Designing an antibody Fv against photosystem reaction center subunit H

The target is photosystem reaction center subunit H from Sphingomonas oleivorans, or possibly one domain of it.

Target sequence: MPTDAPSAPPPSAPSHATKPTSRLVASDRVEGAAVYARDGHKLGTVRSFIIDRISGQIVFVVMSVGGFLGLGQKYHPLPWDMLAYDEFKDGYVINFDLDMLHGSPSYRPDDAPEFDEAYGQRIATYYMPSRKADY

Starting Fv, with heavy chain (HC) and light chain (LC): VH: EVQLVESGGGLVQPGKSLKLSCEASGFTFSLYQMHWVRQAPGRGLESVAYISSSGNETKYADAVKGRFTVSRDNAKNLLFLQMNILKSEDTAMYYCARFFLLVYYWGQGTMVTVSS VL: DIQMTQSPSSLPASLGDRVTINCQASQDIYGDLNWYQQKPGKAPKLLIYYADSLQDGVPSRFSGSGSGRDSSFTISSLESEDIGSYYCQQDKGFFVTFGPGTKLEIK

The two are predicted to dock like this:
């Protein structure tokens, strides 16, 4: 009984710097990629990553929401493991209840918090209910 | 496109009940939290109820707690507001709304008049 | 719940005036604040979202600003079609709340 394990994250754009493999993707193919709700509605785009310097792991992805002529952007740090690549959309799909985005930690680009361990823990704790009871 | 269409309003006597409906289209209703907002004639906007995407979490204005119940049928794309023990101060236009991630949709409203 | 106050409650003004409406939340809302215009008999229309961003199709004479608990809304030069009621709304919490409104009238 073979099983198909979905690769996440698969490559977002085939024309960029490196060819994808099942486990690897270049960061510049993820930056600027669209982020979707499960219904196909575009929520925003990937702006940047937050990487643990010691382990080298991507811990969060910063999604940019809104923005018109450089105005109205709102940044939402999301746990990396809660995004799944969707080959048909050539982008990433949120795999948690969208209600959680409403109350999530977010900031304006010009009023960014210090992204220290306390802030990272606040984000991680906020999203814990997808793994445990909601709080 | 996203549409929210309320129905079920009307004239009702104090102490009686009324159930409002909102039919949603143009989006996957089951993914989104929803709101009821009301406006009494000549008065301001007042949030009445909130319901989570699954229907498992709700919140109410103090003035309606214990009397109003918000619910949803995700299979039929319907949002409901059951209004019991109606009072004259519940007279208002009632709006169905989806407020999410810097995008704000409103229905056209349905009028509820509570009068003898 | 996050309570919202708004001043003034009534604002008589002349065409061409610069008008300003203020809104305050009971706690920090970090720019999660919107401004609506409502004409008599109509549903509210979003003008400003996220404190200072114009909704598509809204004239540039409208603007917003704000930080923490305090926000303001300005019409730089009042036009006759701007008469109506204006509401601020916080959407920081799941349960949104509105300011009591400002009725903008011809003086």
């Amino acid at each position: 009984m073979p099983t198909d394990a979905p690769s996440a994250p698969p490559p977002s754009a085939p024309s960029h710097a490196t060819k994808p493999t099942s486990r690897l993707v270049a960061s510049d193919r993820v930056e600027g990629a669209a982020v979707y709700a499960r219904d196909g509605h575009k929520l925003g785009t990937v702006r940047s990553f937050i990487i643990d310097r010691i382990s080298g792991q991507i811990v969060f992805v910063v999604m940019s929401v809104g923005g018109f002529l450089g105005l109205g952007q709102k940044y939402h740090p999301l746990p990396w493991d809660m995004l799944a690549y969707d080959e048909f959309k050539d982008g990433y799909v949120i795999n948690f209840d969208l209600d959680m985005l409403h109350g999530s930690p977010s900031y304006r680009p010009d009023d960014a918090p210090e992204f220290d361990e306390a802030y990272g823990q606040r984000i991680a704790t906020y999203y814990m209910p997808s793994r445990k009871a909601d709080y | 496109e996203v549409q929210l269409v309320e129905s079920g309003g009307g004239l009702v006597q104090p102490g009686k009940s009324l159930k409002l409906s909102c039919e949603a289209s143009g989006f996957t209703f089951s993914l989104y939290q929803m709101h009821w907002v009301r406006q009494a004639p000549g008065r301001g906007l007042e949030s009445v109820a909130y319901i989570s995407s699954s229907g498992n979490e709700t919140k109410y204005a103090d003035a309606v707690k214990g009397r109003f119940t918000v619910s949803r049928d995700n299979a039929k794309n319907l949002l409901f507001l059951q209004m019991n023990i109606l009072k004259s101060e519940d007279t208002a236009m009632y709006y169905c709304a989806r407020f999410f991630l810097l995008v704000y949709y409103w229905g056209q409203g349905t009028m509820v008049t509570v009068s003898s | 719940d996050i309570q919202m106050t708004q001043s003034p409650s009534s604002l008589p003004a002349s065409l061409g005036d610069r008008v300003t409406i203020n809104c305050q939340a009971s706690q920090d809302i970090y720019g999660d604040l919107n401004w609506y215009q409502q004409k008599p008999g109509k549903a509210p229309k979003l003008l400003i979202y996220y404190a200072d961003s114009l909704q598509d199709g809204v004239p540039s004479r409208f603007s917003g600003s704000g930080s923490g608990r305090d926000s303001s809304f300005t019409i730089s030069s009042l036009e006759s079609e701007d008469i109506g009621s204006y509401y601020c709304q916080q959407d920081k919490g799941f349960f949104v709340t509105f300011g009591p409104g400002t009725k903008l009238e011809i003086k």

The site on the target includes strand residues L43, V65, K74 and H76, helical residues L98, D99 and L101, and loops carrying D39, H41, H102 and R108. Numbering runs sequentially along each chain and follows no antibody scheme. Every structure here is predicted, and every binding outcome is computed rather than measured. The starting design is the first lead.

1. Problem: Would HC L101->S disrupt binding to the target? Solution: Yes, predicted binding is severely disrupted. This CDR-H3 leucine rests against target L43, V65, H76 and L101, whereas the serine variant cannot be placed reliably. A small polar side chain probably cannot cover this largely hydrophobic patch. Leucine stays.

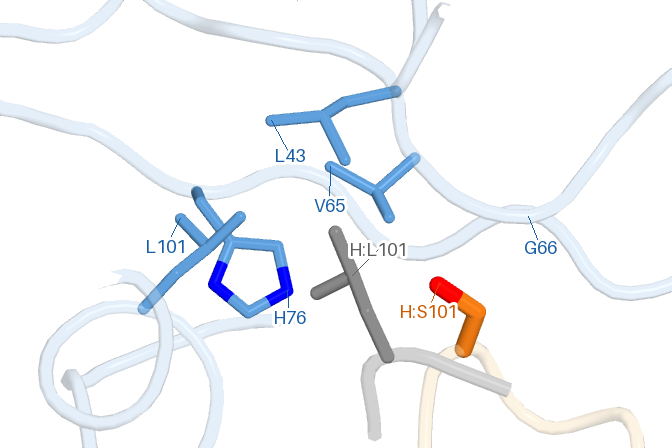
HC L101->S near target L43, V65, H76 and L101, with the old side chain gray, the new one orange and target residues blue. In every panel, a dashed line is a polar contact in that particular model; the text follows the consensus of the predictions, so the two can differ.

2. Problem: If you tried HC Q33->L, what outcome would you anticipate? Solution: An improvement in predicted binding. This CDR-H1 position keeps its backbone hydrogen bond to target D99 and now packs there, giving up its contacts with target H102. Nearby, HC L31 gains target L98, while HC Y32 loses its hydrogen bond to target D39. Better packing may outweigh the lost polar contacts. The variant becomes the current lead.

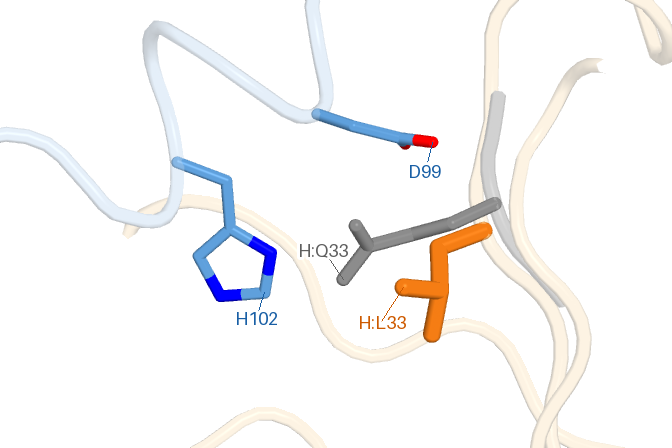
HC Q33->L beside target D99 and H102.

3. Problem: How would you characterise the effect of LC G31->D? Solution: Very unfavourable: modelled binding suffers badly. The CDR-L1 glycine has no lasting target contact, yet the variant yields no dependable complex. Lost contacts cannot explain this, though the loop may need glycine's small size or flexibility. The current lead stands.

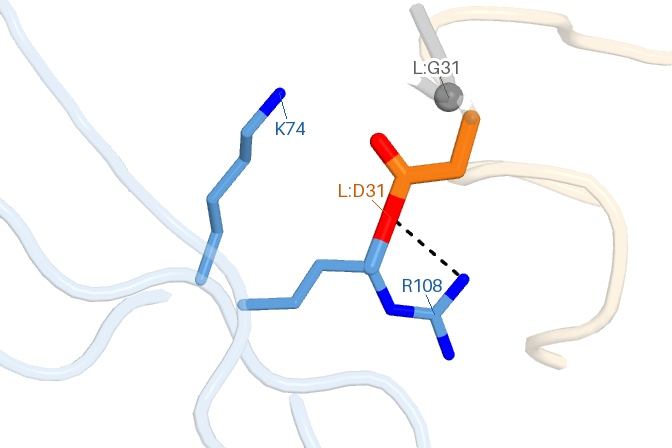
LC G31->D with target K74 and R108.

4. Problem: Would the LC D91->T variant be a stronger or a weaker candidate? Solution: Stronger, the prediction suggests. In the current lead, this CDR-L3 aspartate has no consistent partner on the target. Threonine makes a backbone hydrogen bond to target H102, as does HC F99, and HC L33 packs against the same histidine. Removing the charge may help the loops settle around it. The mutation is carried forward.

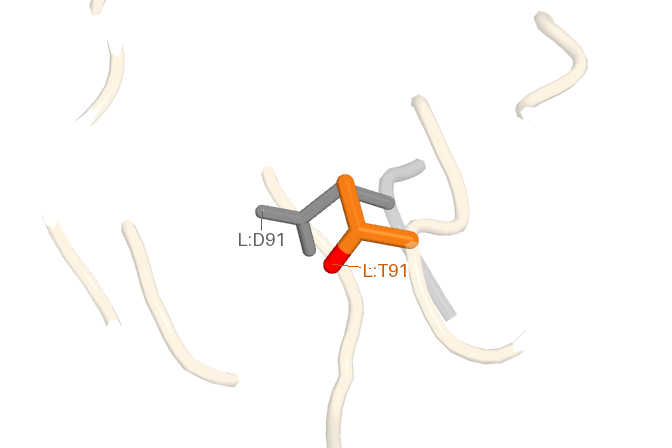
LC D91->T, with no target residue near enough to draw.

5. Problem: Does HC F100->L reduce how well the binder holds on? Solution: Yes, the predicted hold is greatly reduced. The CDR-H3 phenylalanine spans target L43, L98 and L101, but leucine reaches only target L98. Its neighbour HC L101 also loses target H76 and L101. In this background, the smaller side chain seems to leave the hydrophobic patch underfilled, so phenylalanine is retained.

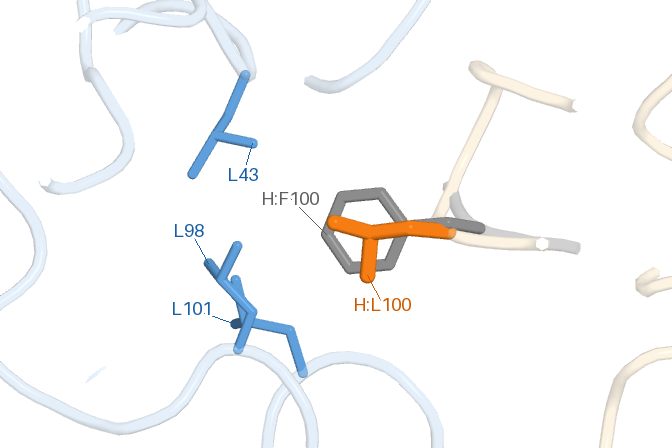
HC F100->L beside target L43, L98 and L101.

6. Problem: Could LC K92->L give a tighter hold? Solution: No, a looser hold is expected. The CDR-L3 lysine hydrogen-bonds to the backbone of target S104, although it lies near the positive target R122. Leucine removes that charge pairing but makes no stable contact. The hydrogen bond is apparently worth more than relief from repulsion, and lysine stays.

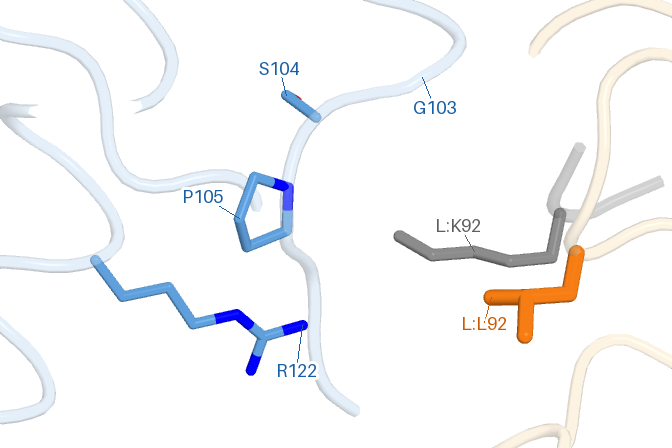
LC K92->L with target G103, S104, P105 and R122.

7. Problem: Would HC T28->D, HC Y32->H and LC G93->N together disrupt binding? Solution: Yes, predicted binding falls sharply. In the current lead, HC T28 hydrogen-bonds to target D39, HC Y32 lies against target L98, and LC G93 makes a backbone hydrogen bond to target H102. The variant has no convincing bound arrangement. An aspartate facing target D39 may be repelled, but no single mutation can be blamed. All are dropped.

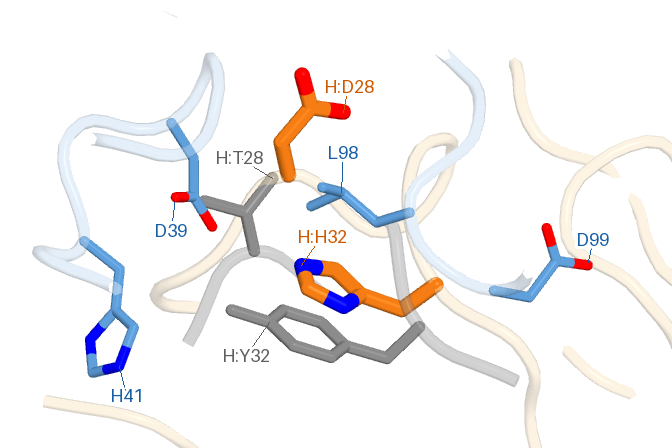
HC Y32->H and HC T28->D near target D39, H41, L98 and D99.

8. Problem: If you tried LC G31->D again, now alongside LC T91, what would you anticipate? Solution: A decline in modelled binding. Where glycine had no partner, aspartate forms a salt bridge with target K74. However, HC L33 and HC F99 lose target H102, and HC L31 loses target L98. The new attraction may come at the cost of the fit elsewhere. Glycine stays.

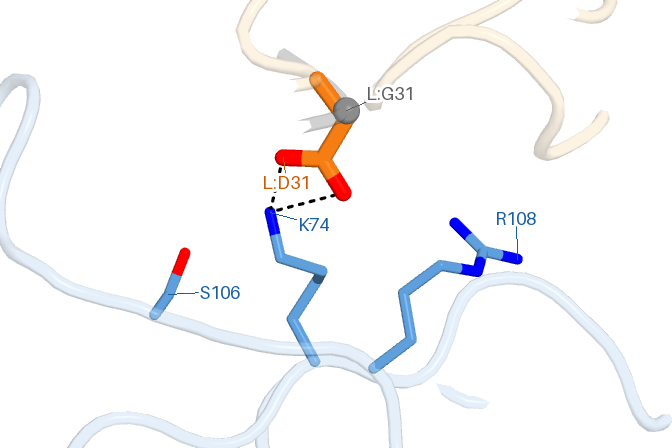
LC G31->D with target K74, S106 and R108.

9. Problem: How would you characterise the effect of HC T28->S? Solution: Neutral: predicted binding is essentially unaltered. Like threonine, serine at this CDR-H1 position touches target D39 and hydrogen-bonds to it, so the extra methyl group appears dispensable. The current lead keeps threonine.

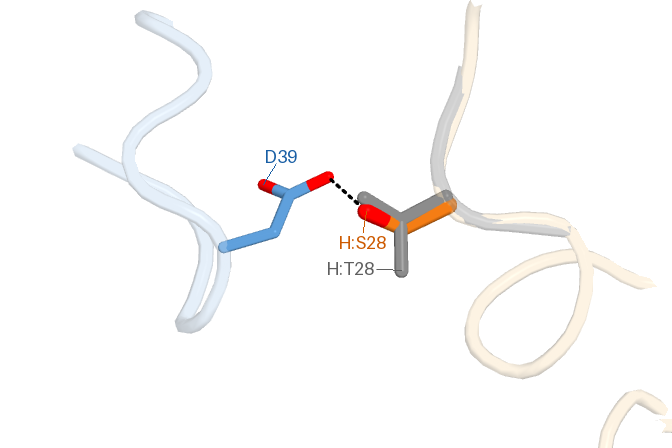
HC T28->S beside target D39.

10. Problem: Would the HC Y32->I variant be a stronger or a weaker candidate? Solution: Weaker, by prediction. The CDR-H1 tyrosine lies against target L98, while isoleucine only grazes target D99. HC L33 loses its backbone hydrogen bond to target D99, and both HC F100 and HC L101 lose target L43. The aromatic ring may help seat both loops. Tyrosine stays.

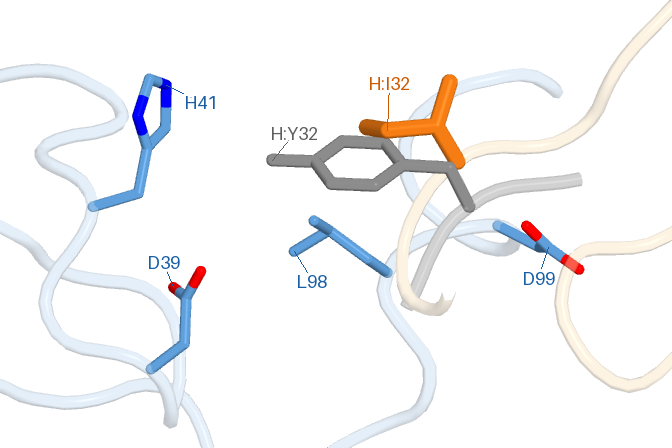
HC Y32->I near target D39, H41, L98 and D99.

11. Problem: Does HC L101->Y reduce the binder's hold? Solution: Yes, the computed hold is much reduced. Leucine's fit against target L43, V65, H76 and L101 gives way to an uncertain placement of the binder. Taken with the serine result, this suggests that the patch wants a nonpolar side chain of moderate size. The variant is set aside.

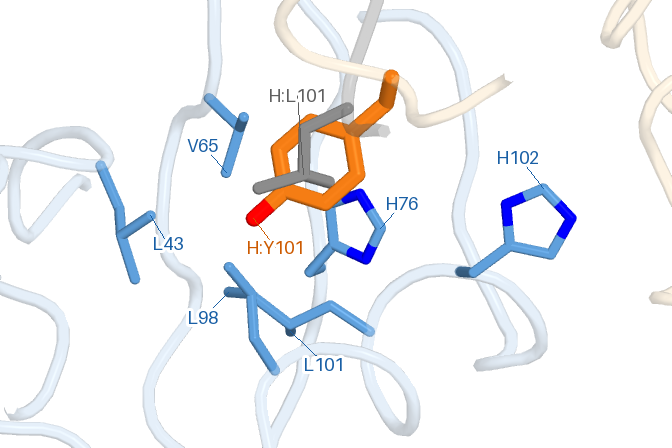
HC L101->Y among target L43, V65, H76, L98, L101 and H102.

12. Problem: Could HC T28->K, HC H35->S and LC V96->Q give a tighter hold? Solution: No, a far looser hold is predicted. HC T28 hydrogen-bonds to target D39, while HC H35 in CDR-H1 and LC V96 in CDR-L3 only brush target H102. No trustworthy complex emerges for the variant. The latter two positions may support the pairing of the chains, but the effects cannot be separated. None is kept.

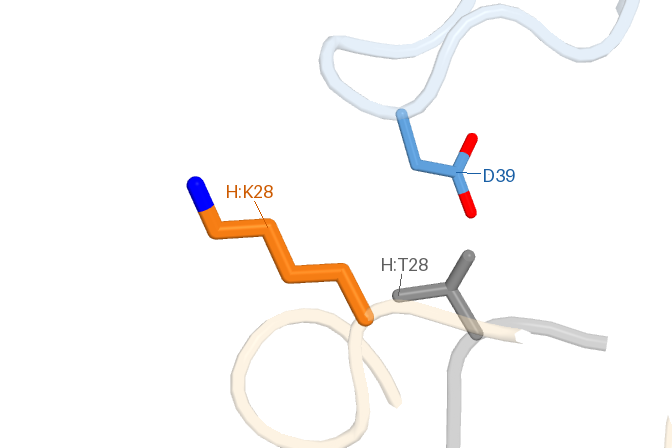
HC T28->K beside target D39.

13. Problem: Would HC T28->S, HC F100->L and HC V103->D together disrupt binding? Solution: No, they enhance predicted binding. HC S28 still touches target D39, without the hydrogen bond. HC L100 keeps target L98 and trades target L43 and L101 for target H102. In CDR-H3, HC D103 hydrogen-bonds to target H41, where valine had no regular contact, and elsewhere HC Y32 regains its bond to target D39. Alone, the serine was neutral and the leucine very harmful, so the aspartate may compensate, though it is never tested separately. The combination becomes the current lead.

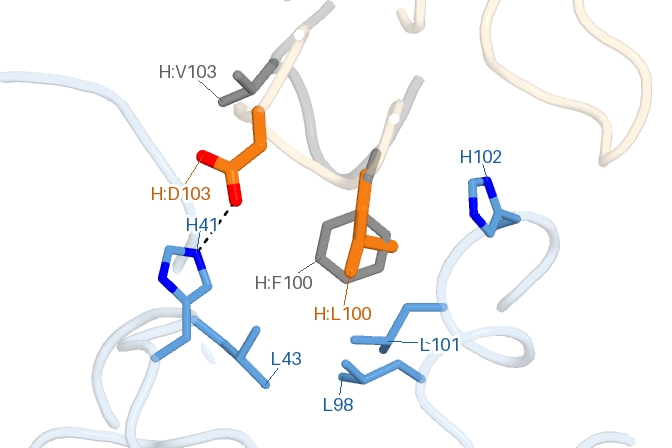
HC F100->L and HC V103->D with target H41, L43, L98, L101 and H102.

14. Problem: If you tried HC S28->Y, HC L102->Y and LC Y49->T, what would you anticipate? Solution: A steep decline in predicted binding. In the current lead, HC S28 meets target D39, HC L102 in CDR-H3 covers target V65 and G66, and framework LC Y49 skims target G67 and G72. The variant cannot be positioned with confidence. The new tyrosines may crowd the interface, but the cause is unresolved. The current lead stands.

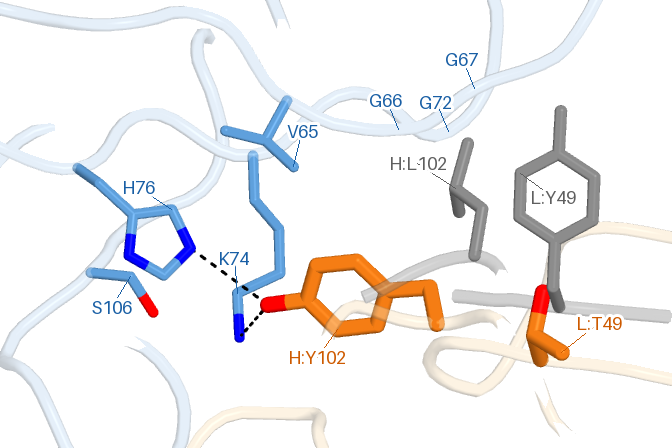
HC L102->Y and LC Y49->T near target V65, G66, G67, G72 and K74.

15. Problem: How would you characterise the effect of LC F94->K? Solution: Favourable: modelled binding improves. The CDR-L3 phenylalanine contacts target D99 and H102. Lysine keeps only the histidine, while HC S53 in CDR-H2 gains a hydrogen bond to target D97. A positive charge may suit this acidic stretch, although no salt bridge appears. The mutation is kept.

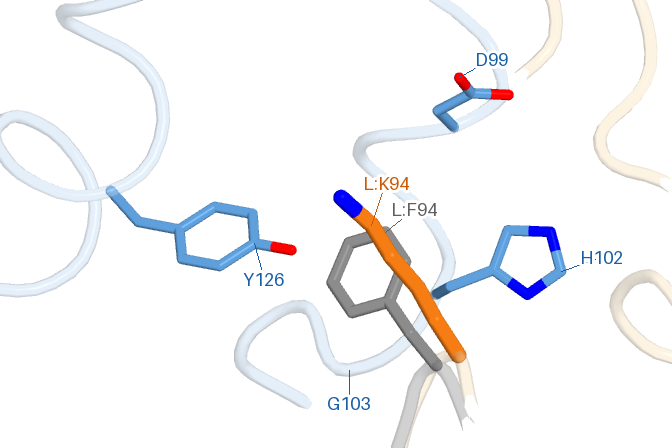
LC F94->K with target D99, H102, G103 and Y126.

This last variant is the best overall, with a confidently modelled interface and far better predicted binding than the start. It carries HC T28->S, Q33->L, F100->L and V103->D, plus LC D91->T and F94->K.

Final sequence: VH: EVQLVESGGGLVQPGKSLKLSCEASGFSFSLYLMHWVRQAPGRGLESVAYISSSGNETKYADAVKGRFTVSRDNAKNLLFLQMNILKSEDTAMYYCARFLLLDYYWGQGTMVTVSS VL: DIQMTQSPSSLPASLGDRVTINCQASQDIYGDLNWYQQKPGKAPKLLIYYADSLQDGVPSRFSGSGSGRDSSFTISSLESEDIGSYYCQQTKGKFVTFGPGTKLEIK

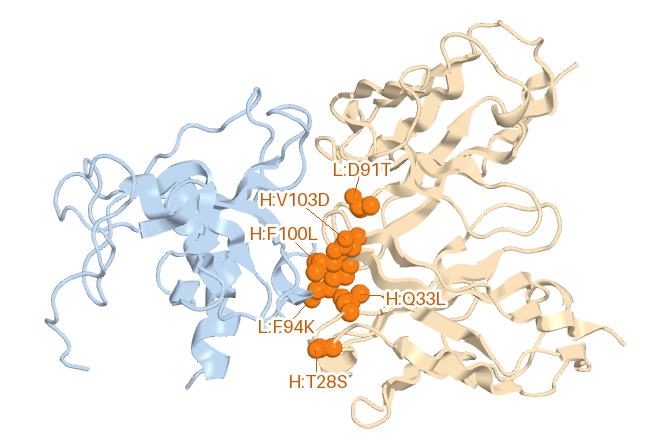
The whole final complex, with the target pale blue, the binder pale orange and side chains that differ from the start as orange spheres.

The predictions favour a hydrophobic centre, with leucines at HC 101 and 102 over the patch around target V65, and tyrosine at HC 32 against target L98. HC 100 also covers target L98 with a nonpolar side chain, but leucine succeeds there only in the company of HC S28 and HC D103. Around target D99 and H102, they favour leucine at HC 33, threonine at LC 91 and lysine at LC 94.

Polar partners complete the modelled interface: serine or threonine at HC 28 by target D39, HC D103 with target H41, HC S53 with target D97 and D99, and salt bridges from LC D32 and D52 to target K74 and R108, respectively. The predictions disfavour serine or tyrosine at HC 101, isoleucine at HC 32, leucine at LC 92, and aspartate at LC 31, even when it forms a salt bridge.